A patch of protein surface crowded with charges and amides is hard to bind, because every polar group a binder covers must give up water and find something in return. This site on an HTH LysR-type domain-containing protein from Pseudomonadota poses that problem: a helix rich in glutamine and charged residues runs into a loop that mixes more charges with a few hydrophobic side chains.

The target sequence is: MELRHLRYFQVLGETLNFTRAAERLHIAQPPLSRQIQQLEDELGVLLLERGRPLRLTAAGRFFYEHSNRVLEQLGKVCDNTRRIGLGHKTWLGIGFAPRPCTACCRN

The starting binder is a nanobody: QVQLVESGGGLVQAGGSLRLSCAASGFTGSSRNMYWYRQAPGKEREWVAAIVKNGRSTEYADSVKGRFTISRDNAKNTVYLQMNSLKPEDTAVYYCYVVGMGGYWGQGTQVTVSA

The two are predicted to dock like this:
């Protein structure tokens, strides 16, 4: 499981539309759909009913709500780590929380 | 190499039944979540049903709920689609799909439902 899977699922859960989610993420829809299916395979569950309209399953709704909290906490950890590493050199950076950052914690 | 082989398609009258099979081979290790899709002439490929790798959970498109049942036999690495109360609008090529590096599709099996 990779952090980009959580971000992709977050946007898909907001839009409930693969085309709109792909546009928001600036990627093509087939790679997005494949990444969500890889997430489902890793978890061993189905997160979506892929009909029209697209809907979340019960597991999908649970994962959407809790994974968003994980992404928020990770963003706070990354922000706090940067503040510690910079040694309080500038107070002008106070109050700017980075967006949830998959790039900050990607490896 | 991953291989998916669908079988069990054919010609059937409306109200009839068919059972499709999808035999999977070439996967290292465990079972995968498996999906059925179909493509009618002149239409986009559409999702039909899905089953989790342990077989305990399934999902269906609204158009087939109550008529189609997806199941699996992990000892045979095979997924089935039992199609009951078939309608002419179910006429399509049926594909099984499993995710991998880029996704793997079978060659498809034709289902034709005559009025």
């Amino acid at each position: 499981m990779e952090l980009r899977h959580l971000r992709y699922f977050q946007v898909l859960g907001e839009t409930l539309n693969f085309t709109r989610a792909a546009e928001r993420l600036h990627i093509a829809q087939p790679p997005l759909s494949r990444q969500i299916q890889q997430l489902e395979d890793e978890l061993g569950v189905l997160l979506l009913e892929r009909g029209r309209p697209l809907r979340l399953t019960a597991a999908g709704r649970f994962f959407y709500e809790h994974s968003n909290r994980v992404l928020e906490q990770l963003g706070k950890v990354c922000d706090n780590t940067r503040r510690i590493g910079l040694g309080h050199k500038t107070w002008l950076g106070i109050g700017f929380a980075p967006r949830p950052c998959t790039a900050c914690c990607r490896n | 190499q991953v291989q998916l082989v669908e079988s069990g398609g054919g010609l059937v009258q409306a109200g009839g039944s068919l059972r499709l099979s999808c035999a999977a081979s070439g996967f290292t290790g465990s079972s995968r979540n498996m999906y059925w899709y179909r493509q009618a002439p002149g239409k986009e490929r559409e999702w039909v049903a899905a089953i989790v790798k342990n077989g305990r959970s399934t999902e269906y498109a609204d158009s087939v709920k109550g008529r189609f049942t997806i199941s699996r036999d992990n000892a045979k690495n095979t997924v089935y689609l039992q199609m009951n109360s078939l309608k002419p609008e179910d006429t399509a090529v049926y594909y099984c799909y499993v995710v991998g590096m880029g996704g793997y599709w079978g060659q498809g099996t034709q289902v034709t439902v005559s009025a």

All structures and outcomes here are computed, so each verdict comes from a prediction and none from an experiment. Residues are numbered sequentially along each chain, not by an antibody scheme. Each trial mutates the incumbent, the best design so far.

## Trial 1: Positions 33 and 52

What happens with N33A/V52F, in CDR1 and CDR2? Predicted affinity falls sharply. The binder's Asn33 had hydrogen-bonded to the target backbone at Glu40 and Val45, while its Val52 rested against the target's Gly44, Val45 and Leu46. The variant has no reliable placement. Alanine cannot make those side-chain bonds and phenylalanine may crowd the loop, so either could be responsible.

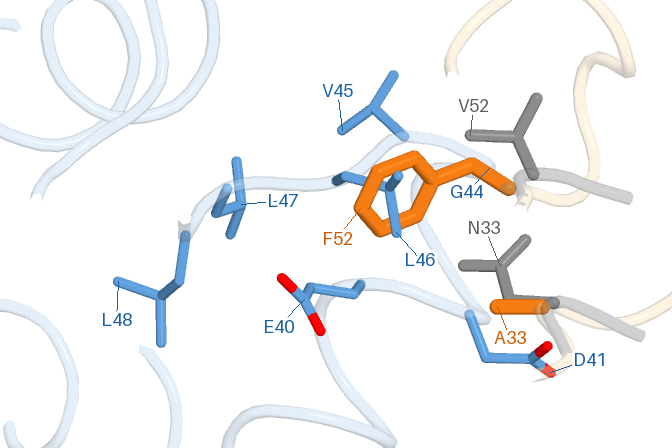
N33A/V52F is laid onto the earlier pose, with old side chains in gray, new ones in orange and target residues, including Glu40, Val45 and Leu46, in blue. The close-ups each come from a single predicted structure, whose polar contacts are dashed; the text follows the consensus of the predictions, so the two can differ.

## Trial 2: Position 59

How does E59T in CDR2 fare? It is predicted to bind better and becomes the incumbent. The binder's Glu59 lay against the target's Leu46 and Thr57, close to the like charge of Glu49. Threonine contacts both Leu46 and Glu49 without that charge, which probably relieves repulsion.

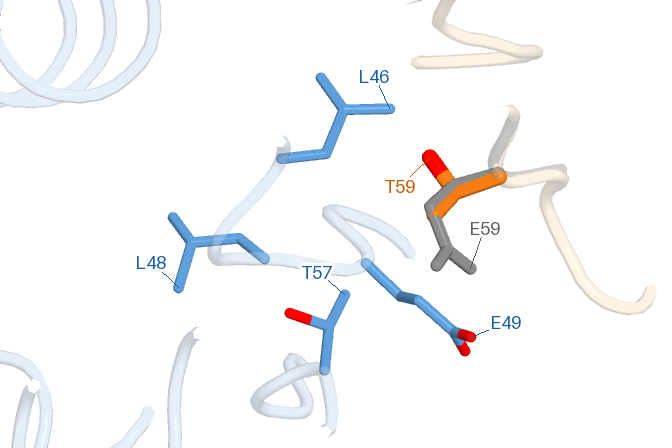
E59T is shown with target Leu46, Glu49 and Thr57.

## Trial 3: Two tyrosines

What does Y35Q/Y97L do in CDR1 and CDR3? The calculation strongly disfavors it. The binder's Tyr35 and Tyr97 both leaned on target Gln37, and hydrogen-bonded to target Glu40 and Gln37, respectively. The new glutamine only grazes the target, and the leucine finds no lasting contact. Nearby hydrogen bonds disappear too, suggesting that one or both rings support the surrounding interface.

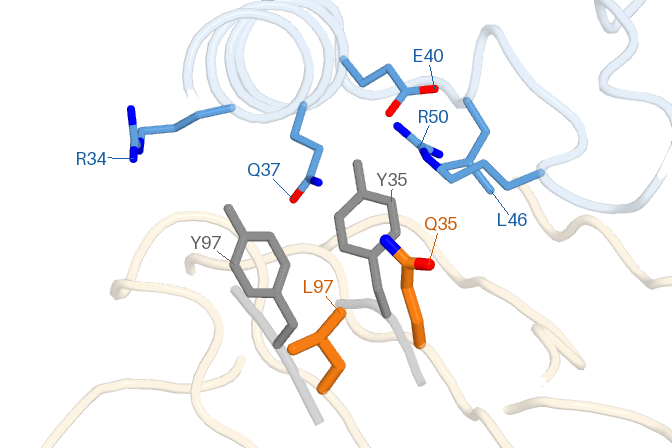
Y35Q/Y97L appears beside target Gln37, Glu40 and Arg50.

## Trial 4: Positions 57 and 99

And S57N/V99P, in CDR2 and CDR3? This pair is predicted to weaken binding greatly. The binder's Ser57 only brushed target Leu46, but its Val99 sat against Gln37, Gln38 and Asp41 on the target helix. Proline may distort CDR3, though without a dependable complex the cause stays open.

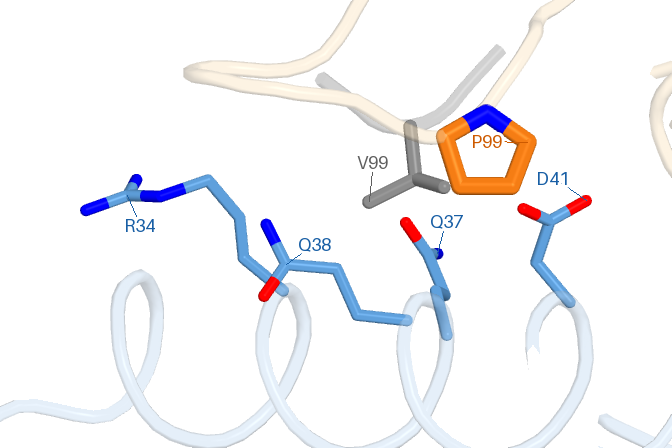
V99P is shown with target Gln37, Gln38 and Asp41.

## Trial 5: Positions 33 and 103

How does the calculation judge N33D/G103S? Predicted binding is much reduced, and the nanobody's position becomes uncertain. In CDR3, Gly103 had hardly reached target Arg34. Aspartate at binder position 33 keeps asparagine's shape but trades its hydrogen-bond donor for a negative charge near target Glu40 and Asp41, making it the likelier culprit, though not a proven one.

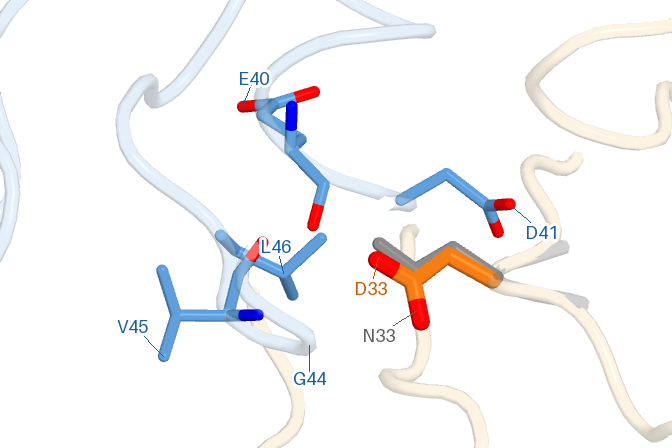
N33D is overlaid on the earlier pose near target Glu40, Asp41 and Val45.

## Trial 6: Histidine at 33

What about N33H alone? It is predicted to bind far worse, with no trustworthy bound arrangement. This time the loss belongs to one position. Histidine can donate hydrogen bonds, but its ring probably cannot meet the target backbone at Glu40 and Val45 as the compact amide does.

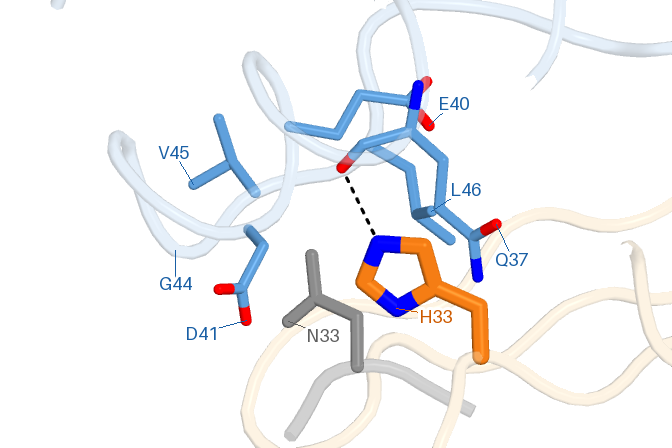
N33H is drawn among target Glu40, Asp41 and Val45.

## Trial 7: Glutamine at 99

Does V99Q suit CDR3? Predicted affinity falls. Where valine touched the target's Gln37, Gln38 and Asp41, glutamine lies against Arg34 and Gln37. The binder also loses the Asn33 bond to target Val45, along with Tyr35's packing and Tyr37's hydrogen bond at target Gln37. The longer side chain may nudge its neighbors out of place.

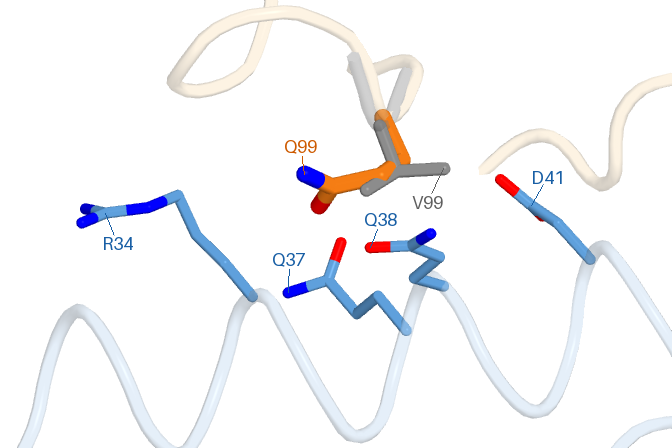
V99Q appears with target Arg34, Gln37, Gln38 and Asp41.

## Trial 8: Position 50

What follows from A50L in CDR2? The mutation is heavily disfavored by the calculation. The binder's Ala50 sat against target Leu46, and the variant cannot be placed with confidence. Leucine matches that neighbor in chemistry, but there may be room for little more than a methyl group.

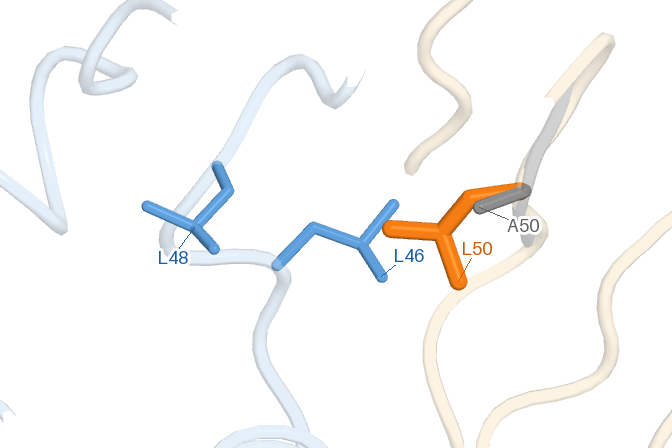
A50L is laid onto the earlier pose beside target Leu46 and Leu48.

## Trial 9: Positions 52 and 103

Where does V52A/G103P lead? Predicted binding is improved, and both mutations join E59T in the incumbent. The binder's Ala52 now only skims the target loop, and its Lys53 loses a hydrogen bond to the backbone of target Asp41. Its Pro103, however, settles against target Arg34. That contact or a stiffer CDR3 could explain the gain, but neither mutation is tested alone.

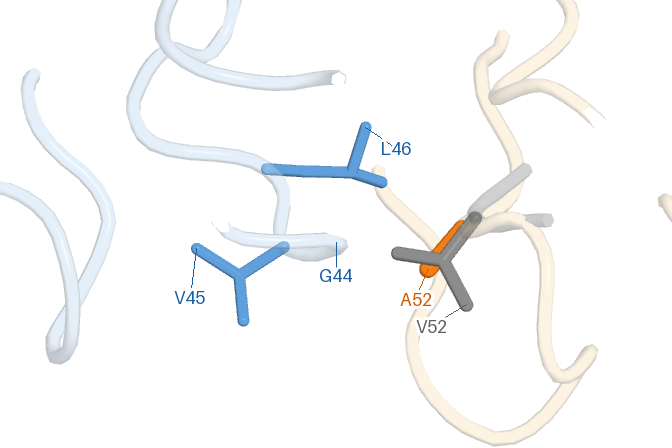
V52A is shown with target Gly44, Val45 and Leu46.

## Trial 10: Positions 35 and 59

What is the effect of Y35R/T59I? Predicted affinity drops steeply, and no convincing complex emerges. Arginine removes the binder's ring from target Gln37 and may bring positive charge near target Arg50. Isoleucine puts a nonpolar group where threonine met target Glu49. Either could be costly.

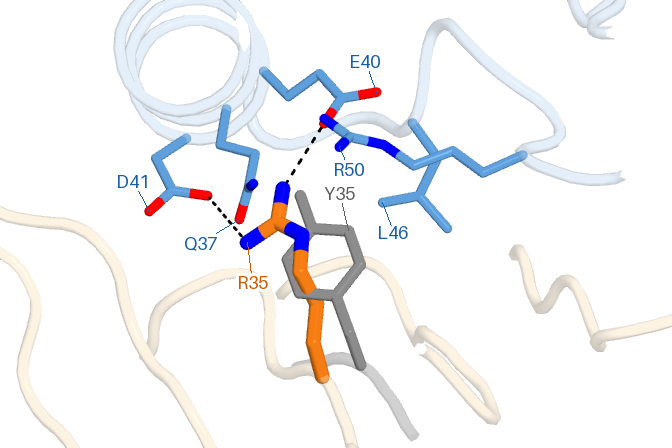
Y35R is drawn with target Gln37, Glu40 and Arg50.

## Trial 11: Positions 32 and 35

How about R32Q/Y35K, which moves a positive charge along CDR1? It is predicted to bind much worse. The binder gives up both the arginine that formed a salt bridge with target Asp41 and the tyrosine that bonded to target Glu40. Lysine might in principle pair with Glu40, but the modelled placement is too uncertain to show any replacement contact.

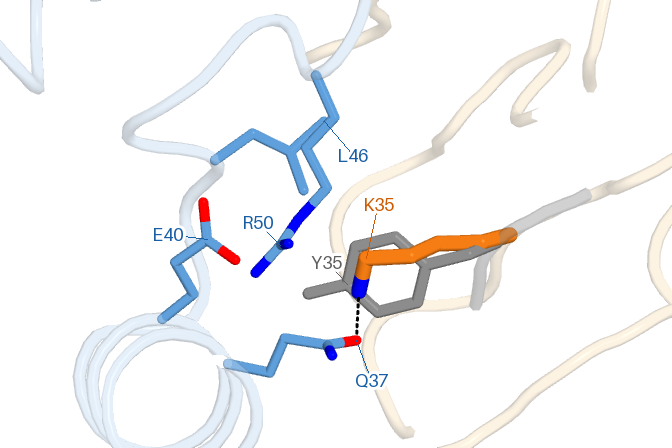
Y35K appears near target Gln37, Glu40 and Arg50.

## Trial 12: Positions 32 and 99

What comes of R32K/V99N? Predicted affinity rises, and the incumbent takes on both mutations. The binder's Lys32 preserves the salt bridge to target Asp41, while its Asn99 lies against target Arg34 and Gln37 and hydrogen-bonds to the Arg34 backbone. This shorter amide may fit where glutamine did not. Elsewhere, binder Asn33 and Lys53 gain hydrogen bonds to Asp41, while binder Tyr35 and Tyr37 lose theirs to the helix. The credit cannot be divided between the mutations.

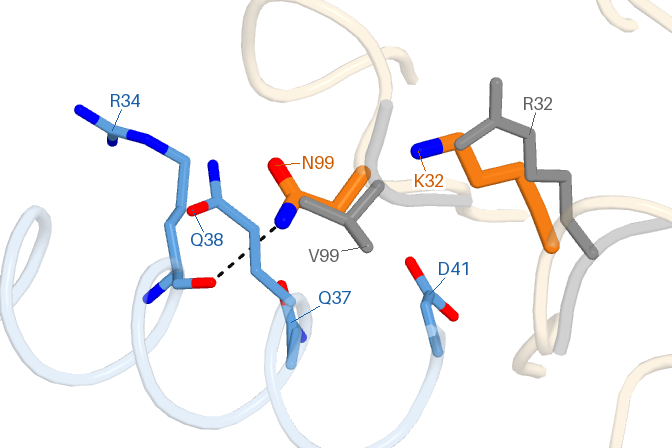
R32K/V99N is shown with target Arg34, Gln37 and Asp41.

## Trial 13: Positions 51 and 99

What if valine returns to CDR3, in I51V/N99V? The calculation disfavors it. Binder position 51, in CDR2, has only a glancing contact with target Leu46 either way. Val99 still meets target Gln37 but loses asparagine's contacts with target Arg34, which suggests, without proving, that those contacts matter.

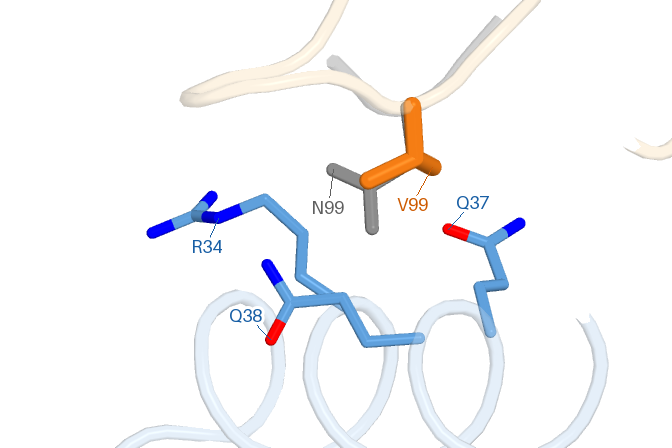
N99V is drawn beside target Arg34, Gln37 and Gln38.

## Trial 14: Positions 35 and 97

Can Y35L/Y97R stand in for the tyrosines? Predicted binding is reduced. The binder's Leu35 contacts target Arg50 in place of Gln37, and its Arg97 has no consistent partner. Its Asn99 shifts from target Arg34 to bond with Gln37 and Asp41, and its Asn33 loses the bond to target Glu40. The new contacts apparently fail to repay the losses.

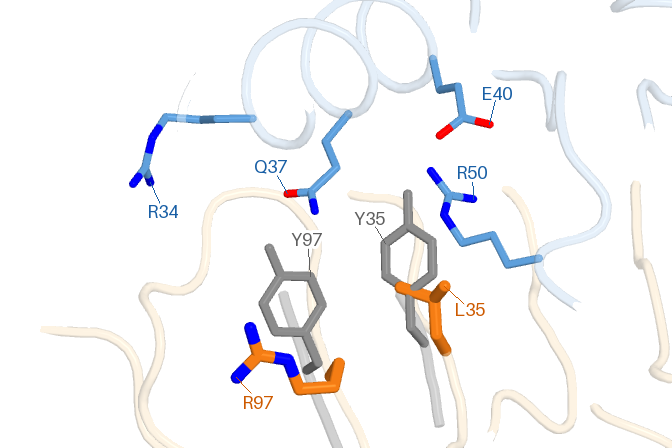
Y35L/Y97R appears with target Arg34, Gln37 and Arg50.

## Trial 15: Two phenylalanines

How does Y35F/T58F compare? Predicted binding is essentially unchanged, so the incumbent stays. The binder's Phe35 rests on target Arg50 instead of Gln37, and its Asn33 loses the bond to target Val45. Position 58, in CDR2, remains at the fringe of target Leu46. The Tyr35 hydroxyl seems dispensable here, consistent with its hydrogen bond having already gone.

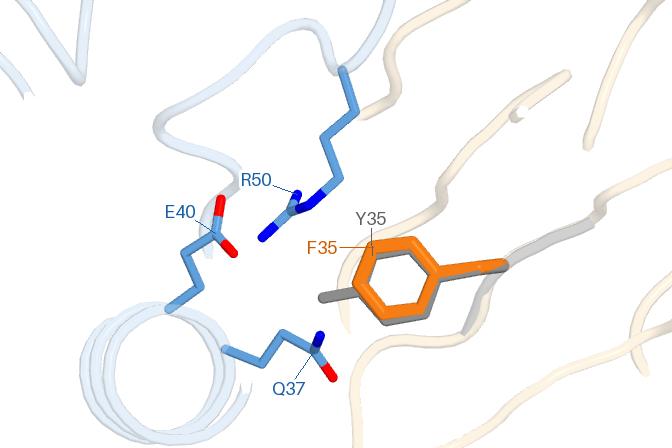
Y35F is shown with target Gln37, Glu40 and Arg50.

## Trial 16: Positions 35 and 54

What does Y35I/N54L bring? It is predicted to weaken binding markedly. The binder's Ile35 scarcely reaches target Gln37, and CDR2 position 54 loses its faint touch on target Gly44. Binder Ala52 and Ser57 gain contacts with the target loop, but the salt bridge to target Asp41, the backbone bond to Val45 and proline's contact with Arg34 all vanish. Losing the ring may let the nanobody shift, although the leucine could contribute.

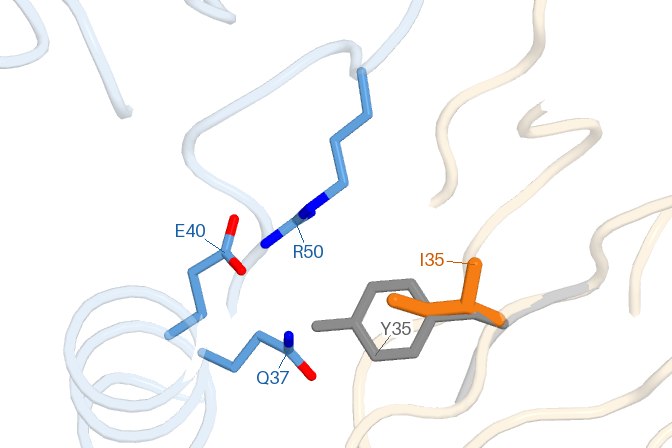
Y35I is drawn near target Gln37, Glu40 and Arg50.

## What this target wants

The best design comes from trial 12, carries R32K/V52A/E59T/V99N/G103P, and is predicted to bind far better than the start, with a confidently modelled interface.

Its sequence is: QVQLVESGGGLVQAGGSLRLSCAASGFTGSSKNMYWYRQAPGKEREWVAAIAKNGRSTTYADSVKGRFTISRDNAKNTVYLQMNSLKPEDTAVYYCYVNGMGPYWGQGTQVTVSA

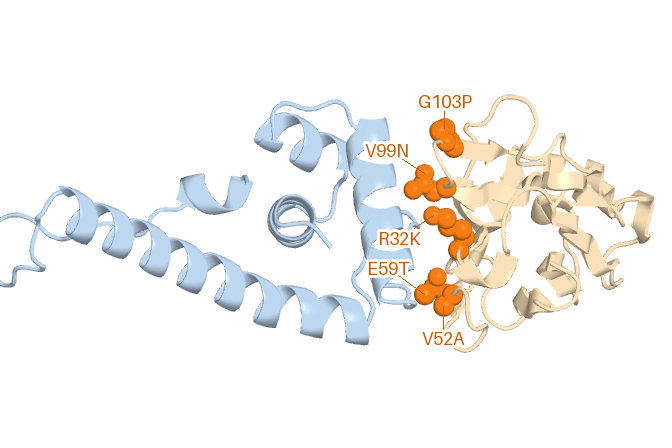
The final complex shows the target in pale blue and the binder in pale orange, with side chains that differ from the start as orange spheres.

The predictions favor compact amides that reach the target's backbone: most clearly binder Asn33 at target Glu40 and Val45, and probably binder Asn99 at target Arg34. Paired mutations also point to a positive charge at 32 facing target Asp41, and aromatic rings at 35 and 97 near target Gln37.

Around target Leu46, the calculation prefers modest side chains: alanine at 50, neutral threonine at 59, and alanine at 52 when accompanied by Pro103 against target Arg34. The binder's framework adds contacts that no trial tests, with Trp47 lying along the loop and Glu44, Asp62 and Lys65 pairing with target Arg52, Arg55 and Glu49, respectively.

The predictions argue against replacing Asn33, adding bulk at 50, putting glutamine at 99 or leaving an acid at 59. With less certainty, they also disfavor proline at 99 and nonaromatic residues at 35 and 97.